Researcher: Let's begin with the surface the binder covers. The target is [Ribosomal protein bS18]-alanine N-acetyltransferase from Cyanophyceae, perhaps only one domain of it. The binder is a 64-residue minibinder. Here are the two starting sequences.

Target: MSLTTIKLQPLTEKHLSEVIELDQICFGGLWSLDGYKREIESPNSTLLIITTDIKNEEKIIGLGCFWAIVEEAHVTILAIHPDFQRQGLGKMLLEELLTQAKEKGLERATLEVSEHNQSAIALYEKFGFALAGRRKKYYQATGADALIFWKKLT
Starting binder: MSLFERFKGLSKEELRTYFDRRVMRFAGELAKQYGLTDEQEEEIEELLIEFAEEFIEEFMKEQQ

Co-folded model of the target and the binder:
């Protein structure tokens, strides 16, 4: 698979059918079509995709989102298509989300991650996130705890 | 702008997320500082979440 045509851009309405497919692949259906439509129009949401061209068609291979809540960026989604993982795309996406959070004047970022997702934890720690809390047995299917991370942006 | 003014325009879900992550951080700091057990930390979290939910419900009624 070629990555020579990687683009990082906002999610727009033309992308809705494909982002639903990615959502199904990564999460089993986290947000509905109407949910994505609302997020595209929300002034509090920063909603980004990573795309690449495959067979002359634009394909969505990454999805990232934060909500600007008061002075905080609450990262709600950071997902890379399974076939495109381990190629630095998660790092690229997180870096852009944090850059845009800083540009909006937000003072802190926070996110949740499964205690079992060691690659994501390592990524977040590399970006200066620190563990600050834990939700016991948050993920019902696995019984895994959710780790709560925080980072200062200023 | 006051904190109350910053809450205006937030959805119920956004308010819940704001309070939830702050509650988890605050309870974790208390547990660390005072040597609380996991059970004590969870009890504090539940109480604070219940308080936040009552606030959110009352705040959202006043926004209608």
């Amino acid at each position: 698979m070629s990555l020579t045509t990687i683009k990082l851009q906002p999610l727009t309405e033309k992308h809705l059918s494909e982002v639903i497919e990615l959502d199904q692949i990564c999460f089993g259906g986290l947000w509905s079509l109407d949910g994505y439509k609302r997020e595209i129009e929300s002034p509090n949401s920063t909603l980004l995709i990573i795309t690449t061209d495959i067979k002359n068609e634009e394909k969505i291979i990454g999805l990232g989102c934060f909500w600007a809540i008061v002075e905080e960026a609450h990262v709600t989604i950071l997902a890379i298509h399974p076939d495109f993982q381990r190629q630095g795309l998660g790092k690229m996406l997180l870096e852009e989300l944090l850059t845009q959070a800083k540009e909006k004047g937000l003072e802190r970022a926070t996110l949740e991650v499964s205690e079992h997702n060691q690659s994501a934890i390592a990524l977040y720690e590399k970006f200066g996130f620190a563990l600050a809390g834990r939700r016991k047995k948050y993920y019902q299917a696995t019984g895994a705890d959710a780790l709560i991370f925080w980072k200062k942006l200023t | 702008m006051s904190l109350f003014e910053r809450f205006k325009g937030l959805s119920k879900e956004e308010l819940r997320t704001y309070f939830d992550r702050r509650v988890m951080r605050f309870a974790g700091e208390l547990a660390k500082q005072y040597g609380l057990t996991d059970e004590q930390e969870e009890e504090i979290e539940e109480l604070l979440i219940e308080f936040a939910e009552e606030f959110i419900e009352e705040f959202m009624k006043e926004q209608q």

What does that surface look like?

Modeller: It is mostly exposed strands with loops at the edge. One side is greasy, with the target's Trp67, Ile69 and Val70. The middle mixes His74, Thr110, Leu111 and Ile148 with acidic Glu72 and Glu112. The far side is basic, with Arg135 and Lys136. The binder's helix 2 lies across the middle, flanked by helices 1 and 3. Everything said here about structure and binding is inferred by computation, not observed.

Researcher: Trial 1 pairs Leu10 to Tyr, in the loop before helix 2, with Asp20 to Met, on helix 2. Please excuse the basic question, but what does the pair do to affinity for the target?

Modeller: Raises it, by a large predicted margin, so both replacements are carried forward. Leu10 touches only the target's Ile69; Tyr10 also reaches Asn44 and Val70, and hydrogen-bonds to Val70's backbone. Asp20 has a salt bridge with Arg135 but sits near acidic Glu112. Met20 keeps contact with Arg135 and, by inference, ends that repulsion. The pair's gain can't be divided.

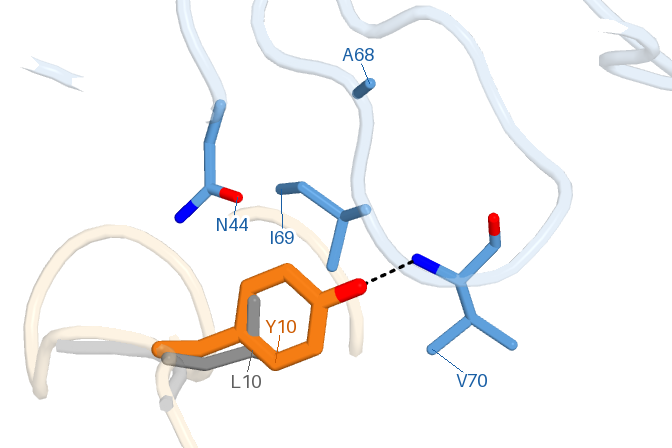
Leu10 to Tyr, old side chain gray and new one orange, with the target's Asn44, Ala68, Ile69 and Val70 in blue. Here and below, any dashes link polar atoms that lie close in one sampled model; some don't hold up in repeat predictions, and the text doesn't count them.

Researcher: Trial 2 combines Tyr10 to His, Tyr18 to Ala and Arg21 to Lys, the last two on helix 2. Good or bad for binding?

Modeller: Bad, according to the predictions; the running best stays. His10 gains a hydrogen bond to the target's Asn44 but loses Val70. Ala18 keeps only Ile69, giving up Val70, Glu72 and His74. Lys21 holds its salt bridge with Glu112 but loses the hydrogen bonds to the backbones of Val75 and Thr110. Lost contact area is a likely cause, though no single replacement can be blamed.

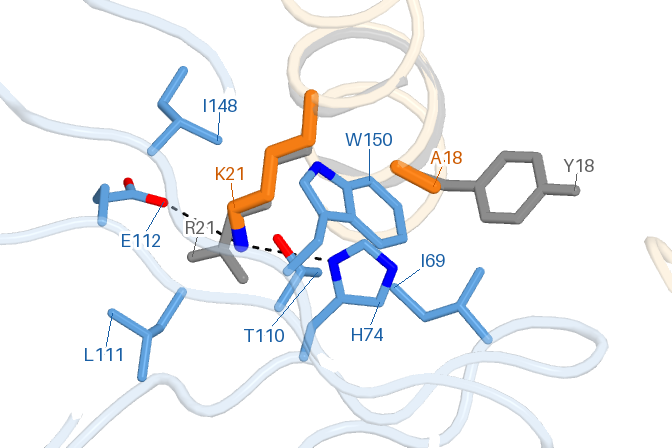
Arg21 to Lys and Tyr18 to Ala, near the target's Ile69, His74, Thr110, Leu111, Glu112, Ile148 and Trp150.

Researcher: Trial 3 is Met24 to Val, on helix 2. What is the expected affinity change for this variant?

Modeller: An increase, and Val24 joins the running best. Met24 lies against the target's Arg135 and Ile148; Val24 keeps both and adds Gly133 and Arg134. The inference is that a compact, branched, nonpolar side chain suits this spot better than a long, flexible one.

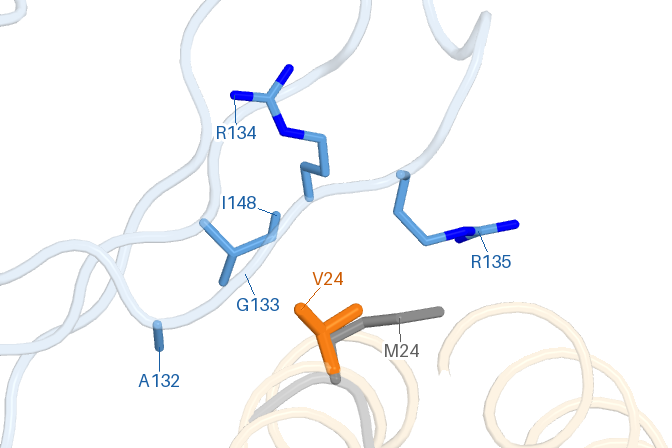
Met24 to Val, beside the target's Ala132, Gly133, Arg134, Arg135 and Ile148.

Researcher: Trial 4 is Arg6 to Lys, on helix 1. Sort it into one of three bins: stronger binder, weaker binder, or no change.

Modeller: No change, as modelled, so Arg6 stays. Both side chains rest on the target's Val70, but Lys6 lacks Arg6's salt bridge with Glu71. That salt bridge probably contributes little.

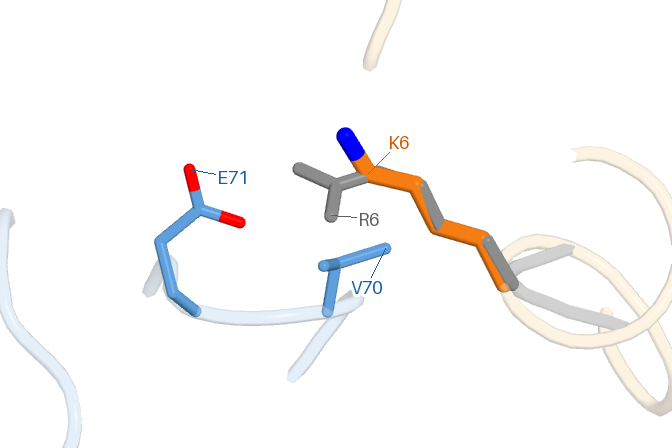
Arg6 to Lys, with the target's Val70 and Glu71.

Researcher: Trial 5 is Arg25 to Lys, on helix 2. What does that do to affinity for the target?

Modeller: Leaves it about where it was, by prediction, and the running best keeps Arg25. Either side chain packs against the target's Ala132 and Trp150. Arg25 also sits near Arg108, a like charge that Lys25 avoids here, apparently to little effect.

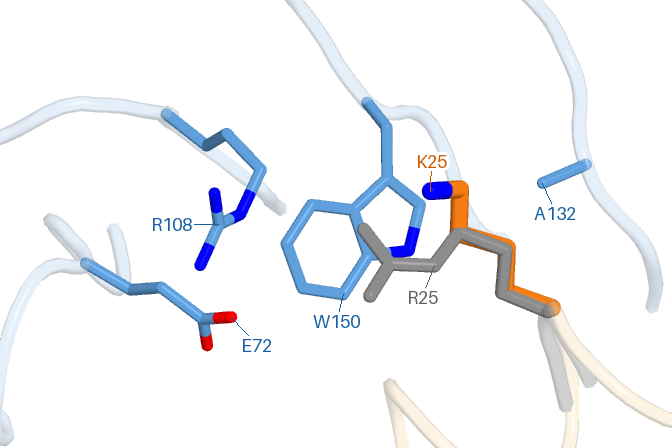
Arg25 to Lys, near the target's Glu72, Arg108, Ala132 and Trp150.

Researcher: Trial 6 joins Phe7 to Asp, on helix 1, with Arg21 to Gln, on helix 2. Good or bad for binding?

Modeller: Bad, and by a large predicted margin; neither is kept. Phe7 covers the target's Val70, while Asp7 has no lasting contact with the target. Gln21 still touches His74, Thr110 and Ile148 but loses Leu111, Trp150 and the hydrogen bond to Val75's backbone. An acid is a poor substitute for an aromatic ring on a greasy patch, which may explain part of the drop. The shares remain unknown.

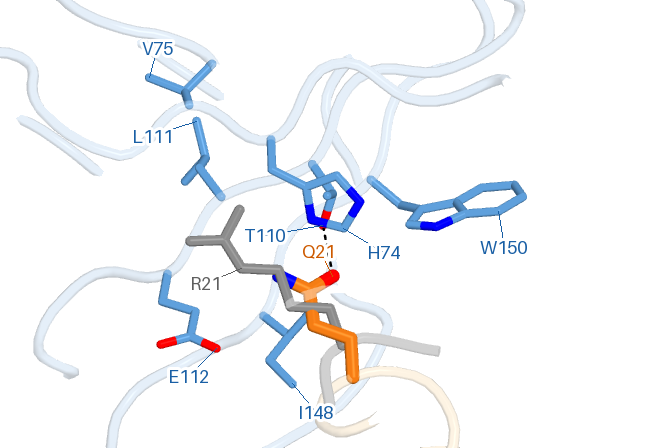
Arg21 to Gln, among the target's His74, Val75, Thr110, Leu111, Glu112, Ile148 and Trp150.

Researcher: Trial 7 is Thr17 to Arg, on helix 2. What change in affinity is expected?

Modeller: A decrease, so Thr17 remains. Thr17 packs against the target's Trp67 and His74. Arg17 keeps those, adds Ile69 and forms a salt bridge with Glu112. Meanwhile the neighbouring Arg21 loses its hydrogen bonds to the backbones of Val75 and Thr110. Perhaps the larger side chain disturbs that neighbour, at a cost the new salt bridge doesn't cover.

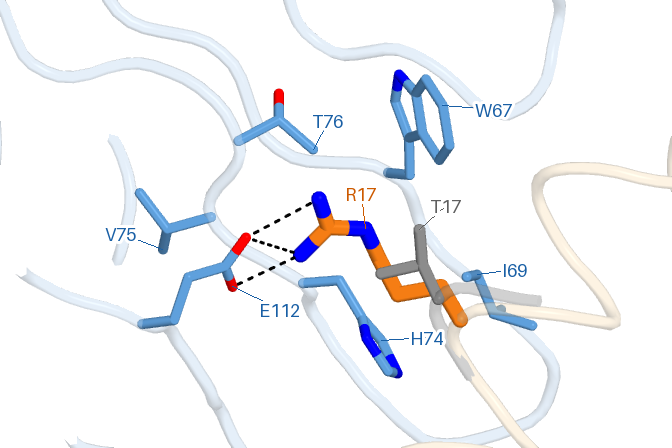
Thr17 to Arg, with the target's Trp67, Ile69, His74, Val75, Thr76 and Glu112.

Researcher: Trial 8 makes three replacements on helix 2: Glu13 to Pro, Glu14 to Gln and Arg21 to His. Stronger binder, weaker binder, or no change?

Modeller: Stronger binder, by prediction, and all three enter the running best. Pro13 still packs on the target's Trp67. Gln14 gives up Asn44 but gains Ile69. His21 keeps Arg21's packing, adds Glu112, and hydrogen-bonds to Thr110 and Glu112. The contacts don't show which replacement matters most.

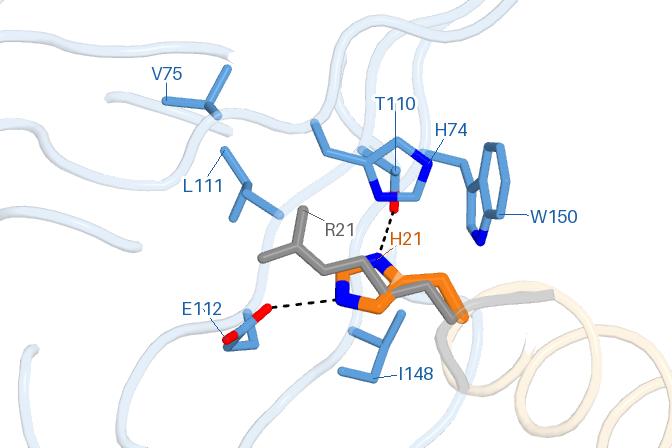
Arg21 to His, with the target's His74, Val75, Thr110, Leu111, Glu112, Ile148 and Trp150.

Researcher: Trial 9 pairs Met20 to His, on helix 2, with Glu45 to Asp, on helix 3. What does the pair do to affinity?

Modeller: Leaves it roughly alone in the predictions; the running best is unchanged. Met20 packs on the target's Arg135, Tyr138 and Ile148, whereas His20 only grazes Arg135. Asp45 gains a salt bridge with Arg135, where Glu45 had only marginal contact. The loss and the gain may offset each other.

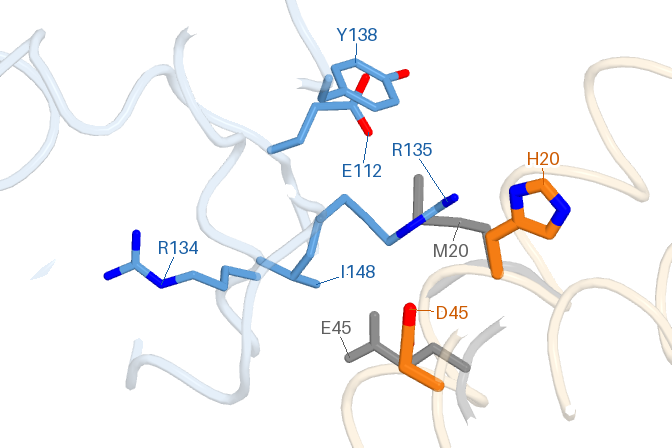
Met20 to His and Glu45 to Asp, near the target's Glu112, Arg134, Arg135, Tyr138 and Ile148.

Researcher: Trial 10 pairs Arg22 to Asn, on helix 2, with Glu45 to Gln, on helix 3. Good or bad for binding?

Modeller: Good, by prediction, and both are carried forward. Arg22 has salt bridges with the target's Glu71 and Glu72 but sits near the like charge of Arg108. Asn22 keeps a hydrogen bond to Glu72 and contact with Trp150. Gln45 gains a hydrogen bond to Arg134's backbone. Relief from the repulsion may help, but the pair isn't separated.

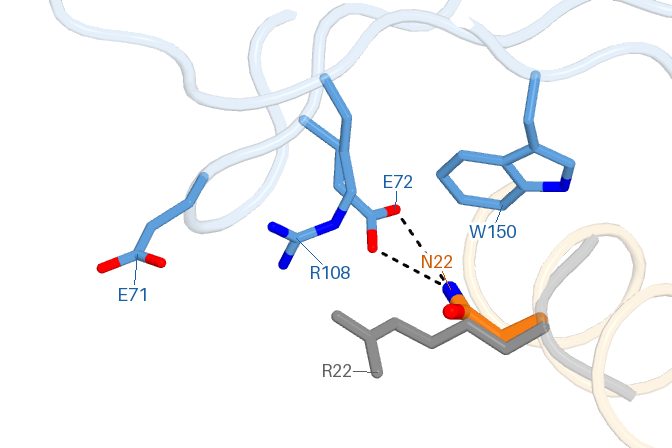
Arg22 to Asn, with the target's Glu71, Glu72, Arg108 and Trp150.

Researcher: Trial 11 is Val24 to Ile, on helix 2. What is the expected affinity change?

Modeller: None to speak of, so Val24 stays. Ile24 keeps the target's Gly133 and Ile148, trading Arg135 for Arg134. Both side chains are branched and nonpolar, which probably explains the similar result.

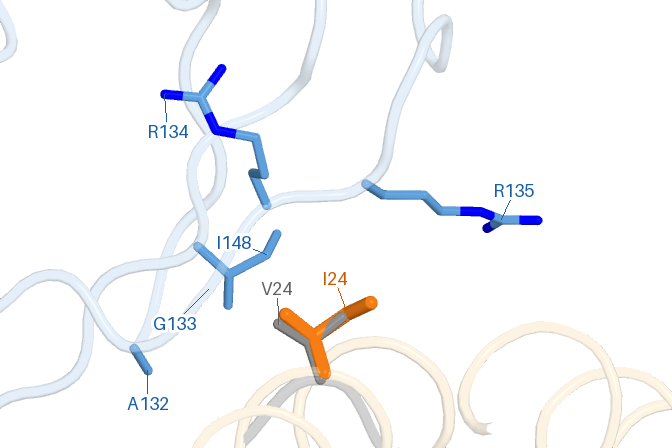
Val24 to Ile, beside the target's Ala132, Gly133, Arg134, Arg135 and Ile148.

Researcher: Trial 12 is Glu42 to Asp, on helix 3. Which bin?

Modeller: No change, as computed, and Glu42 is retained. Both acids pack on the target's Lys136, and Asp42 adds a salt bridge with it. Since the negative charge is present either way, a similar result is unsurprising.

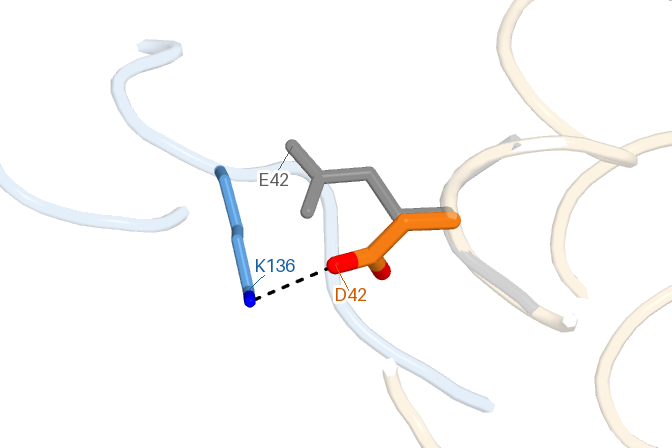
Glu42 to Asp, facing the target's Lys136.

Researcher: Trial 13 combines Gln14 to Phe, His21 to Phe and Val24 to Thr, all on helix 2. What happens to affinity?

Modeller: It falls, by prediction, and none is adopted. Phe14 adds contact with the target's Asn44, and Thr24 adds Arg134. Phe21 keeps much of the packing but loses His21's hydrogen bonds to Thr110 and Glu112, plus contact with Trp150. Losing polar partners there is a plausible cause, though the three changes are tangled together.

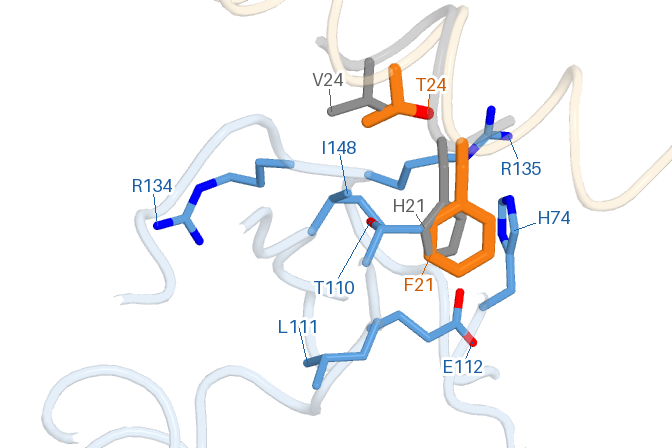
His21 to Phe and Val24 to Thr, near the target's His74, Thr110, Leu111, Glu112, Arg134, Arg135 and Ile148.

Researcher: Trial 14 combines Pro13 to Glu, Tyr18 to Met and Gly28 to Asp, again on helix 2. Good or bad?

Modeller: Neither, to any clear degree, in the predictions; the running best holds. Glu13 still packs on the target's Trp67. Met18 keeps Ile69 and gains His74 but loses Val70 and Glu72. Asp28 packs on Ala132 and Gly133, where Gly28 made only slight contact. Gains and losses may balance.

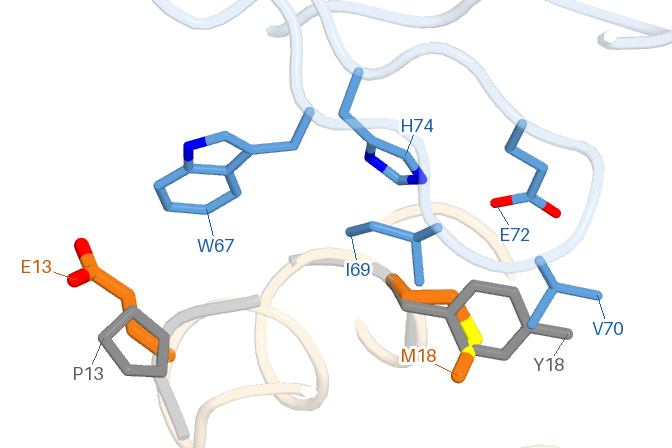
Tyr18 to Met and Pro13 to Glu, with the target's Trp67, Ile69, Val70, Glu72 and His74.

Researcher: Trial 15 repeats Arg25 to Lys, now on the newer running best. What affinity change is expected?

Modeller: Again, hardly any, and Arg25 stays. Lys25 keeps the target's Ala132 and Trp150, and this time remains near Arg108. Similar length and the same charge probably make the two interchangeable.

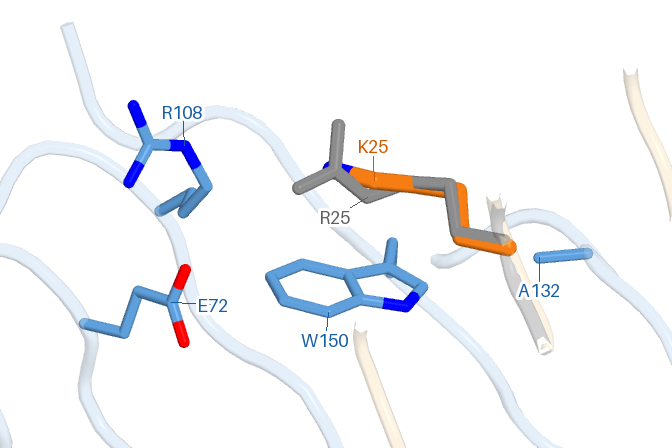
Arg25 to Lys on the newer background, near the target's Glu72, Arg108, Ala132 and Trp150.

Researcher: Trial 16 combines Arg6 to Val, Tyr10 to Val and Met20 to Phe, in helix 1, the loop and helix 2. Which bin?

Modeller: No change, by prediction, so none is adopted. Val6 still packs on the target's Val70. Val10 keeps Ile69 but loses Asn44, Val70 and the backbone hydrogen bond. Phe20 retains Met20's contacts and adds Glu112. That extra packing may offset the loss at position 10.

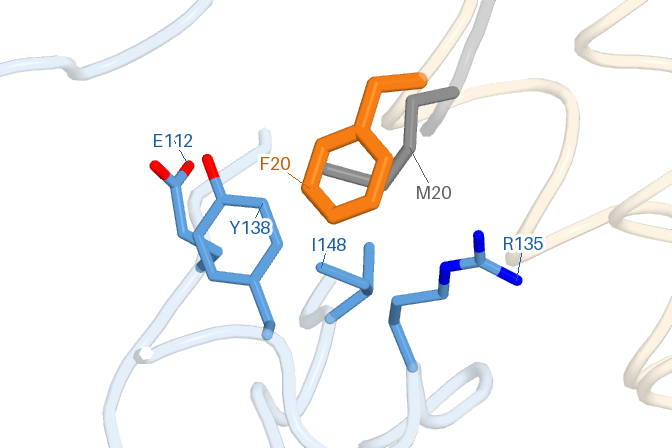
Met20 to Phe, with the target's Glu112, Arg135, Tyr138 and Ile148.

Researcher: Trial 17 is Gln45 to Trp, on helix 3. What does it do to affinity?

Modeller: Reduces it, by prediction, and Gln45 stays. Trp45 packs on the target's Arg135 but loses Gln45's hydrogen bond to Arg134's backbone. Nearby, Glu42 and Glu46 also lose their contacts with Lys136 and Arg135. The likely problem is bulk.

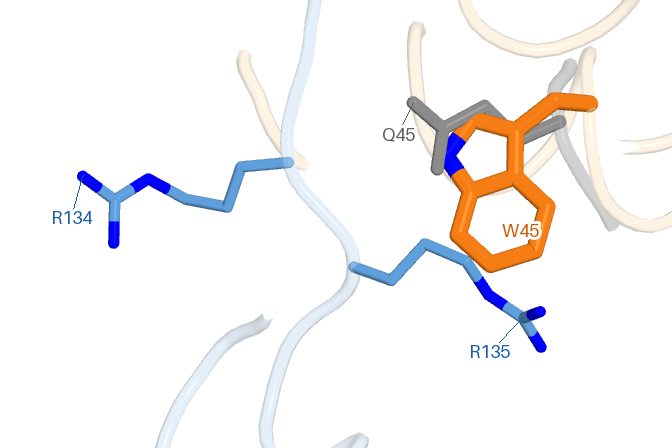
Gln45 to Trp, beside the target's Arg134 and Arg135.

Researcher: Trial 18 is His21 to Arg, on helix 2. Good or bad for binding?

Modeller: Neither, as modelled; His21 is kept. Arg21 swaps His21's hydrogen bonds to the target's Thr110 and Glu112 for a salt bridge with Glu112 and hydrogen bonds to the backbones of Val75 and Thr110. Both can pair with polar groups here while packing on Leu111 and Trp150.

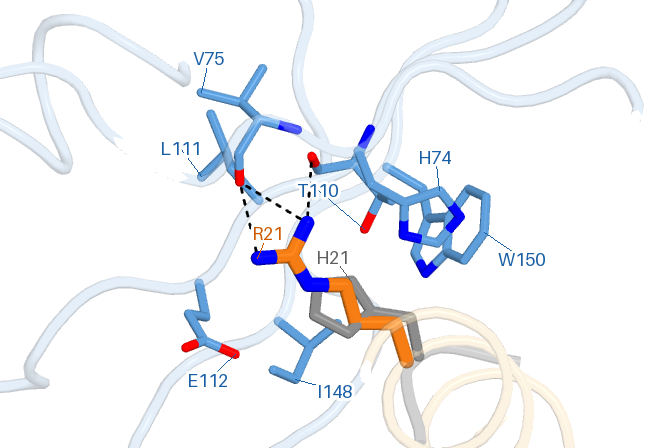
His21 to Arg, among the target's His74, Val75, Thr110, Leu111, Glu112, Ile148 and Trp150.

Researcher: Trial 19 pairs Tyr18 to Asp, on helix 2, with Glu46 to Ala, on helix 3. What is the expected change?

Modeller: A decrease, so neither is kept. Asp18 loses the target's Val70 and sits near the like charge of Glu72. Ala46 loses Glu46's salt bridge with Arg135 and has no lasting contact. Repulsion at position 18 may contribute, but the pair leaves the blame shared.

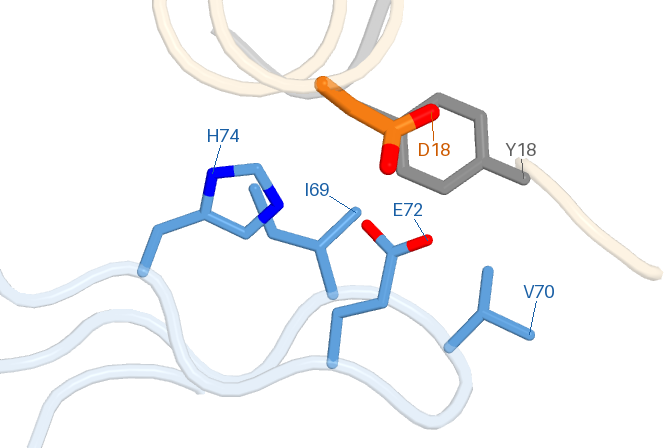
Tyr18 to Asp, with the target's Ile69, Val70, Glu72 and His74.

Researcher: Which design stands at the end?

Modeller: The one from trial 10, predicted to bind far more strongly than the start.

Final binder: MSLFERFKGYSKPQLRTYFMHNVVRFAGELAKQYGLTDEQEEEIQELLIEFAEEFIEEFMKEQQ

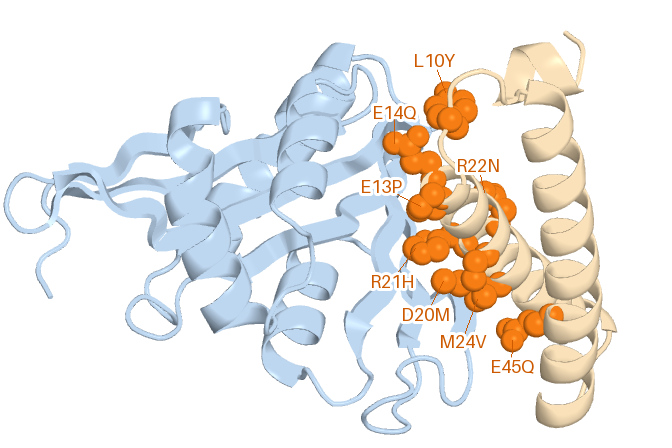
The whole final complex, target pale blue and binder pale orange, with side chains that differ from the start as orange spheres.

Researcher: So what does this target want from a binder?

Modeller: The predictions favor a nonpolar or aromatic cover over the target's Ile69 and Val70, from positions 7, 10 and 18. Tyr10 arrived with a large gain, yet Val10 was tolerated in a group, as was Met18. Acids at 7 and 18 appeared only in losing combinations.

At position 21, His and Arg do equally well, offering both polar contacts and packing; Lys, Gln and Phe all came in weaker groups. Position 24 wants a compact, branched, nonpolar side chain, Val or Ile, and Val beats Met on its own. Position 17 favors small Thr over Arg, and position 45 favors Gln over bulky Trp.

Position 25 accepts Arg or Lys, and position 42 accepts either acid, facing Lys136. Asn22 looks favorable, but it was only tested alongside Gln45. The main things to avoid are bulk at 17 and 45 and, more tentatively, acids against the greasy patch or near Glu72.